Substitutions in a minibinder for an Eggerthellaceae phosphocarrier protein

The binder covered a mostly helical surface of a phosphocarrier protein from Eggerthellaceae, where methionines and other nonpolar side chains lay beside an arginine. All structures and outcomes were computed rather than measured, with binding judged from predicted interfaces.

Target sequence: MFSEKVTLVNPQGFHMRPASLIVAEVGKHDATVTIVRDGNEIPGNSLMAMMAAGIKCGEEIEIRAEGPEEEAAGRAIVDFIASGMGD

Starting binder: RSLAERIRAAHDGGEDENKLIAMLLEFVEEVRVLADRSRDPDLKSEFKILENAAKDIRPSLYSSPEKFYDVFRQLFDELVELAADLAADIAHQ

On the binder's third helix, Glu46 paired with target Arg17, Ile49 rested against target Val23 and Ala24, and Ala53 and Asp56 met target Met48. On its fourth, Gln74, Leu75 and Glu78 gathered around target Met16. Each candidate carried substitutions in the binder and was compared with the working design, the best up to that point.

The first candidate, Ile49Tyr, changed the residue lying against target Val23 and Ala24. It ranked far worse and was dropped. The binder could not be placed reliably on the target, perhaps because an aromatic ring needed more room than this site offered.

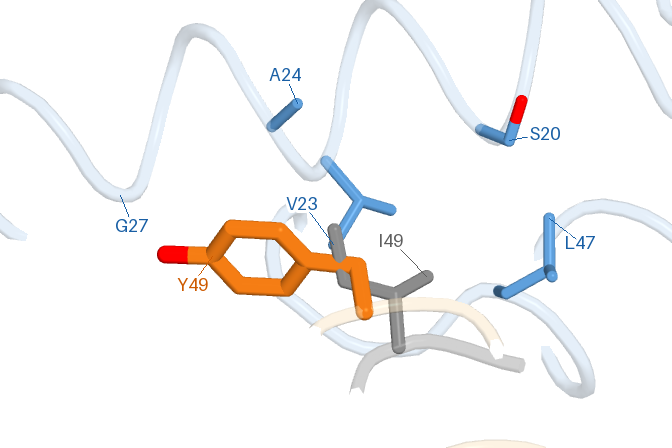
Ile49Tyr near target Ser20, Val23 and Ala24, with the old side chain gray, the new one orange and target residues blue. The close-ups each come from a single predicted structure, whose polar contacts are dashed; the text goes by what most predictions agree on, which may be fewer bonds.

Glu78Gly removed a side chain that packed against target Met16 and Arg17 and formed a salt bridge with the latter. Predicted affinity was lower, so Glu78 stayed. Glycine only grazed both residues, and several contacts elsewhere rearranged. Lost packing, lost charge or glycine's flexibility in a helix could each have contributed.

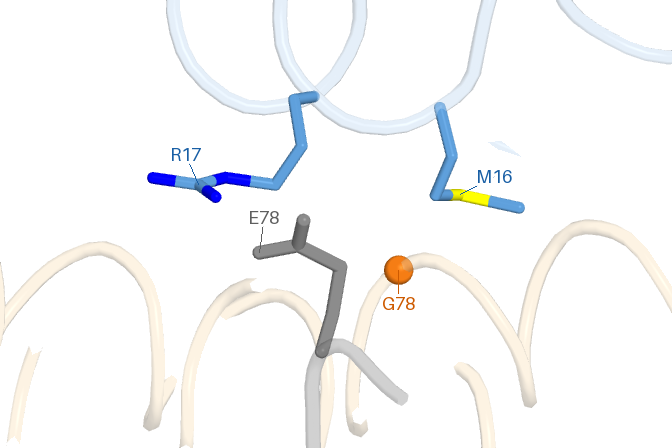
Glu78Gly beside target Met16 and Arg17.

Gln74Asn shortened a residue that lay against target Met16 and hydrogen-bonded to its backbone. This candidate came out far behind in the prediction and was discarded. No dependable binding arrangement emerged. Asparagine keeps the amide but is one carbon shorter, which suggested that reach mattered.

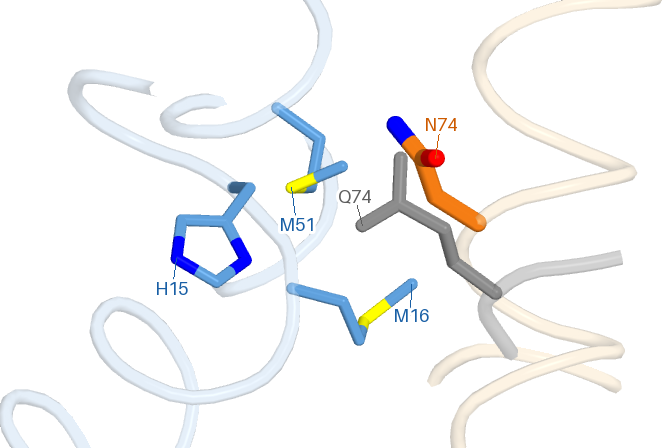
Gln74Asn with target His15, Met16 and Met51.

Leu61Lys altered a binder loop residue that only brushed target Ala52. It ranked better and entered the working design. Lysine made the same faint contact, so the contacts did not explain the gain.

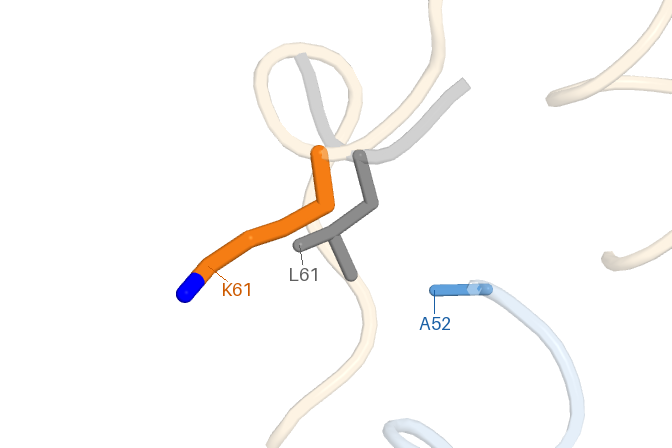
Leu61Lys next to target Ala52.

Ala53Gly took away a third-helix methyl group that sat against target Leu47 and Met48. Predicted affinity was much higher, and the substitution was kept. Glycine scarcely touched either residue, while binder Ile49 gained packing against target Ser20 and binder Glu46 lost its salt bridge. Although glycine usually destabilizes helices, the smaller residue may have let this one settle more favorably against the target.

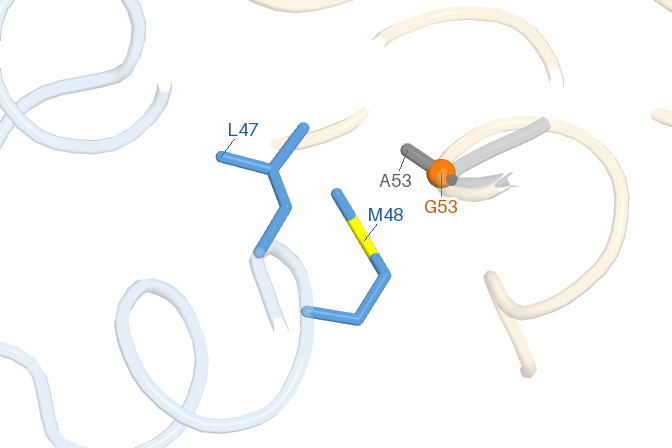
Ala53Gly facing target Leu47 and Met48.

Leu75Val and Glu81Tyr came together on the fourth helix, where the leucine touched target Met16 and the glutamate now formed a salt bridge with target Arg17. The pair was expected to hurt greatly and was set aside. The model found no convincing placement. Shorter nonpolar reach or the missing charge might have been responsible, but their effects could not be separated.

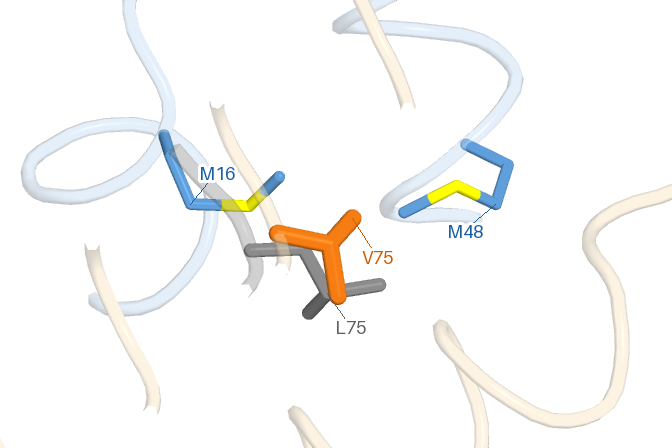
Leu75Val near target Met16 and Met48.

Glu46Arg reversed the charge of a third-helix residue that by then had no steady target contact. The ranking was essentially unchanged, and Glu46 remained. The new arginine sat near the similarly charged target Arg17, suggesting that charge at this binder position mattered little.

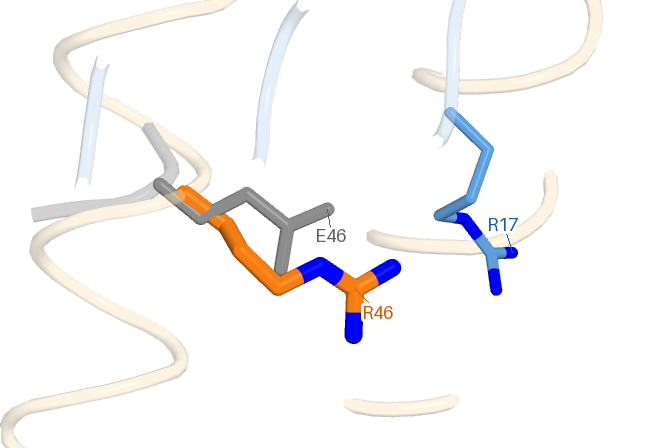
Glu46Arg beside target Arg17.

Ile49Ser put a small polar residue where isoleucine covered target Ser20, Val23 and Ala24. It ranked far worse and was not kept. Serine still touched all three and added a hydrogen bond to the Ser20 backbone, while binder Asp42 gained a salt bridge with target Lys28. The extra polar contacts apparently could not replace the burial of a larger nonpolar side chain.

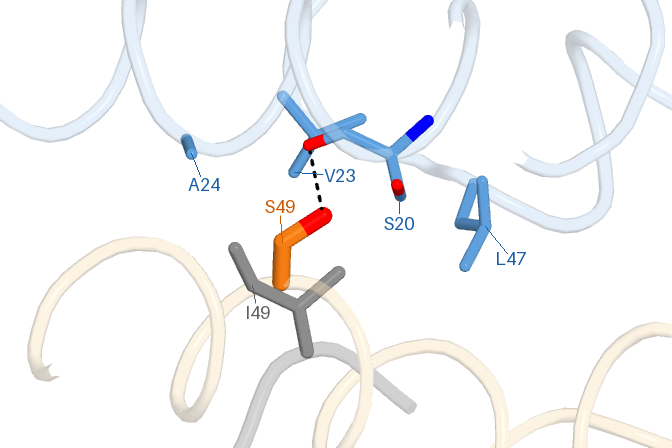
Ile49Ser with target Ser20, Val23, Ala24 and Leu47.

Leu50Val and Gln74Val changed, respectively, a third-helix residue skimming target Ser20 and Leu47 and the hydrogen-bond partner of target Met16. Predicted affinity was much lower, and neither was retained. The binder's placement became uncertain. Valine's side chain cannot hydrogen-bond, which fitted the earlier sensitivity of binder position 74, although Leu50Val may also have contributed.

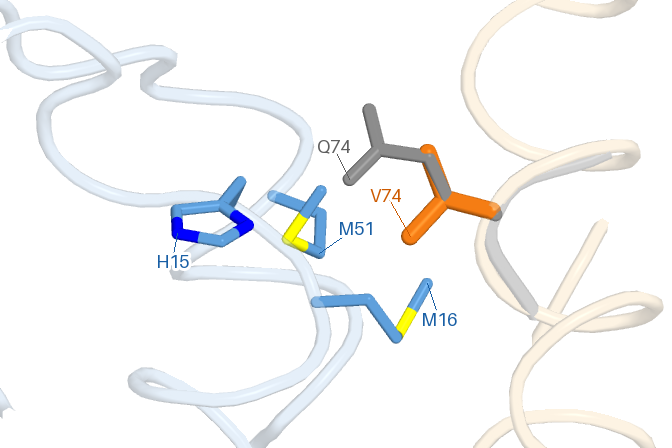
Gln74Val, laid onto the earlier design's pose, near target His15, Met16 and Met51.

Ile49Met was combined with Lys67Ile. The isoleucine had covered target Ser20, Val23 and Ala24, while the fourth-helix lysine hardly reached target Met51 and Gly54. The candidate fell far behind in the prediction and was dropped. It gave no trustworthy complex. Long, flexible methionine may have fitted less well than branched isoleucine, but neither substitution was tested alone.

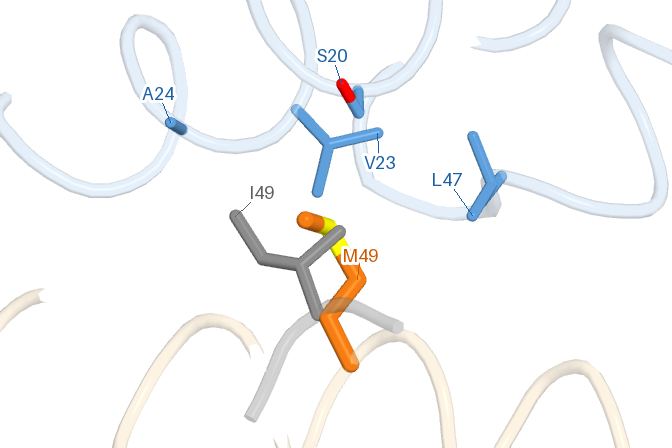
Ile49Met near target Ser20, Val23, Ala24 and Leu47.

Gln74Arg and Leu75Pro replaced two neighbors that both touched target Met16. Together they ranked far worse, leaving the working design unchanged. The binder shifted: Arg74 hydrogen-bonded to the backbone of target Gln12 and Phe14, Pro75 met target Met16 and Met51, and Ile49 left its usual patch. Arginine's length or proline's tendency to disrupt helices could have driven the move.

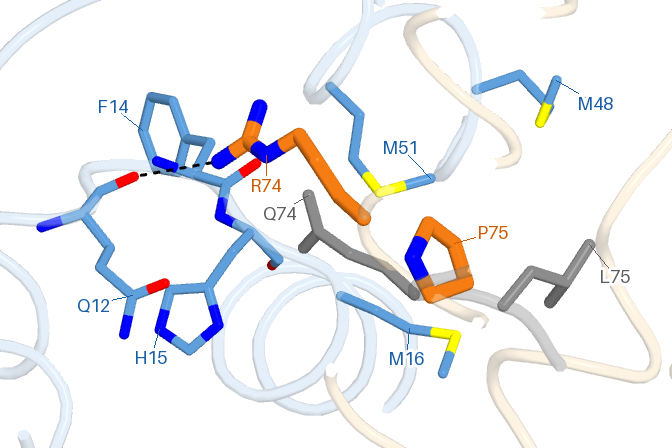
Gln74Arg and Leu75Pro among target Gln12, Phe14, His15, Met16 and Met51.

Ser45Asn and Tyr62Phe changed a third-helix serine with no stable target contact and a loop tyrosine resting on target Ala52. The pair came out ahead in the prediction, and both were carried forward. Binder Asn45 brushed target Ala24, Phe62 kept the tyrosine's packing, and the salt bridge to target Arg17 passed from binder Glu81 to Glu46. A less polar ring may have suited the target alanine, but neither substitution could be credited alone.

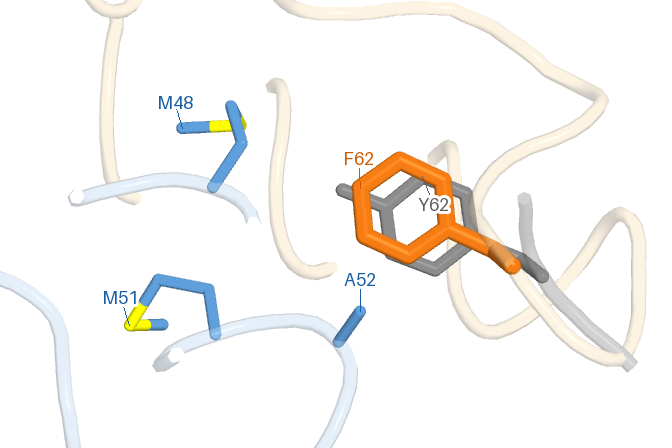
Tyr62Phe beside target Met48, Met51 and Ala52.

Ile49Thr and Leu50Ile altered the residue covering target Ser20, Val23 and Ala24 and its neighbor, which grazed target Ser20 and Leu47. They were expected to hurt and were not adopted. Threonine lost the packing against target Ala24, while binder Ile50 remained marginal. Threonine is branched like isoleucine but smaller and more polar, a plausible though unisolated cause.

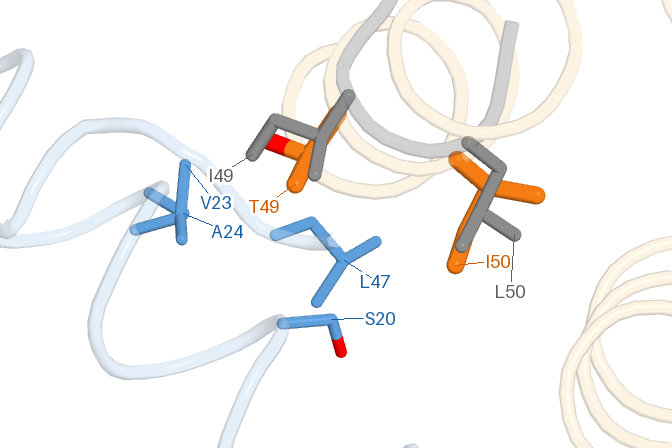
Ile49Thr and Leu50Ile with target Ser20, Val23, Ala24 and Leu47.

Phe62Tyr and Leu75Tyr replaced residues lying against target Ala52 and Met16, respectively. Predicted affinity was far lower, so both were discarded. Binder Tyr62 only skimmed target Met48, Tyr75 still met target Met16, and binder Val71 lost its contact with target Met48. A bulky ring on the fourth helix may have disturbed nearby packing, though the restored loop hydroxyl could have shared the blame.

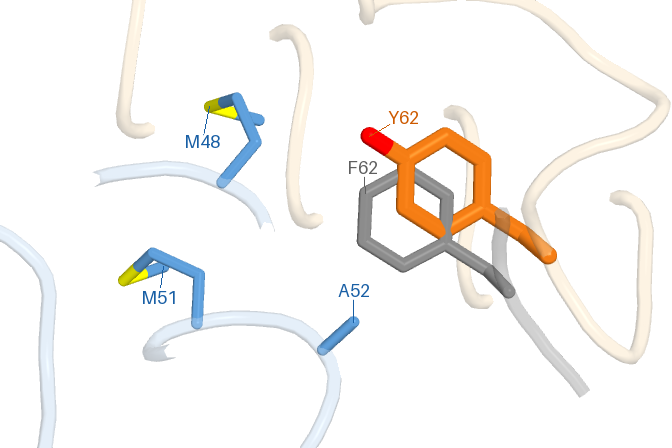
Phe62Tyr near target Met48, Met51 and Ala52.

Glu78Met exchanged the glutamate that packed against target Met16 and Arg17 and paired with the arginine's charge. It came out about level in the prediction, and Glu78 was retained. Methionine preserved both packing contacts, while binder Glu81 picked up a salt bridge to target Arg17. Read alongside Glu78Gly, this suggested that a substantial side chain mattered more than charge here, at least with other glutamates nearby.

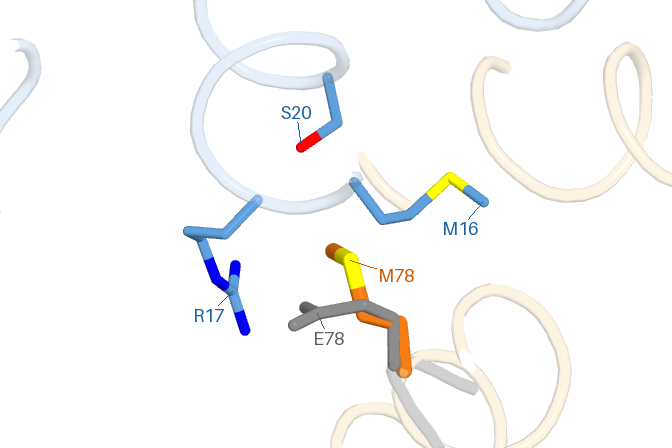
Glu78Met with target Met16, Arg17 and Ser20.

Glu46Asp and Gln74Arg changed a salt-bridge partner of target Arg17 and the residue bonded to the target Met16 backbone. The candidate ranked far worse and was set aside. Binder Asp46 hardly reached the target arginine, Arg74 bonded to the backbone of target Met51, and the binder shifted, taking Ile49 off its patch. Both candidates containing Arg74 had moved, hinting that it favored other placements, though each carried a second substitution.

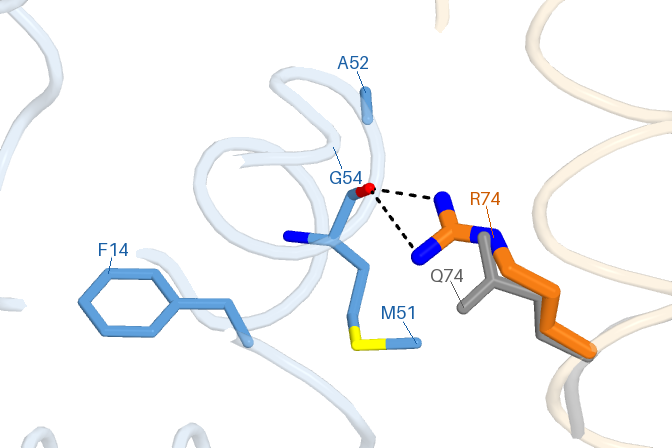
Gln74Arg, with the old binder laid onto the new pose, near target Phe14, Met51, Ala52 and Gly54.

The best design overall combined Leu61Lys, Ala53Gly, Ser45Asn and Tyr62Phe. It ranked far better than the start, and its interface was predicted with confidence.

Final binder: RSLAERIRAAHDGGEDENKLIAMLLEFVEEVRVLADRSRDPDLKNEFKILENGAKDIRPSKFSSPEKFYDVFRQLFDELVELAADLAADIAHQ

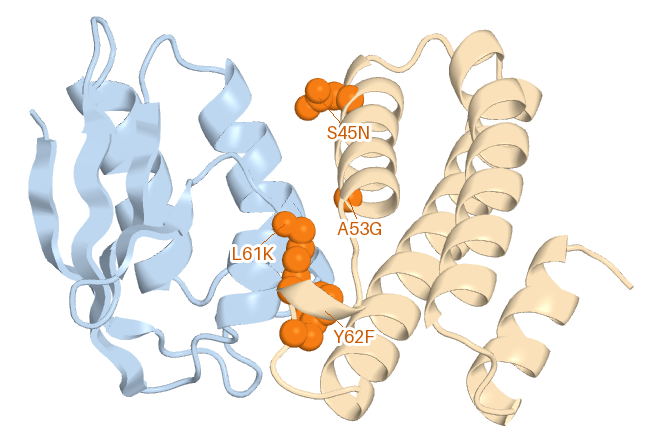
The final complex, with the target pale blue, the binder pale orange and side chains that differ from the start as orange spheres.

The predictions favored a binder with a branched, nonpolar Ile49 over target Ser20, Val23 and Ala24, and with Gln74 holding its amide far enough out to reach the target Met16 backbone. Binder Leu75 and a sizeable residue at position 78, glutamate or methionine, completed the packing around that target methionine. Binder Asp56, Ile57, Lys61 and Val71 surrounded target Met48, Phe62 covered target Ala52, and glycine was preferred to alanine at binder position 53. Target Arg17 paired with several binder glutamates, but no single salt bridge appeared essential. The predictions argued against aromatic or small polar residues at binder position 49, a shorter amide at 74 and glycine at 78. They also disfavored every replacement tried for Leu75, although that evidence came only from paired substitutions.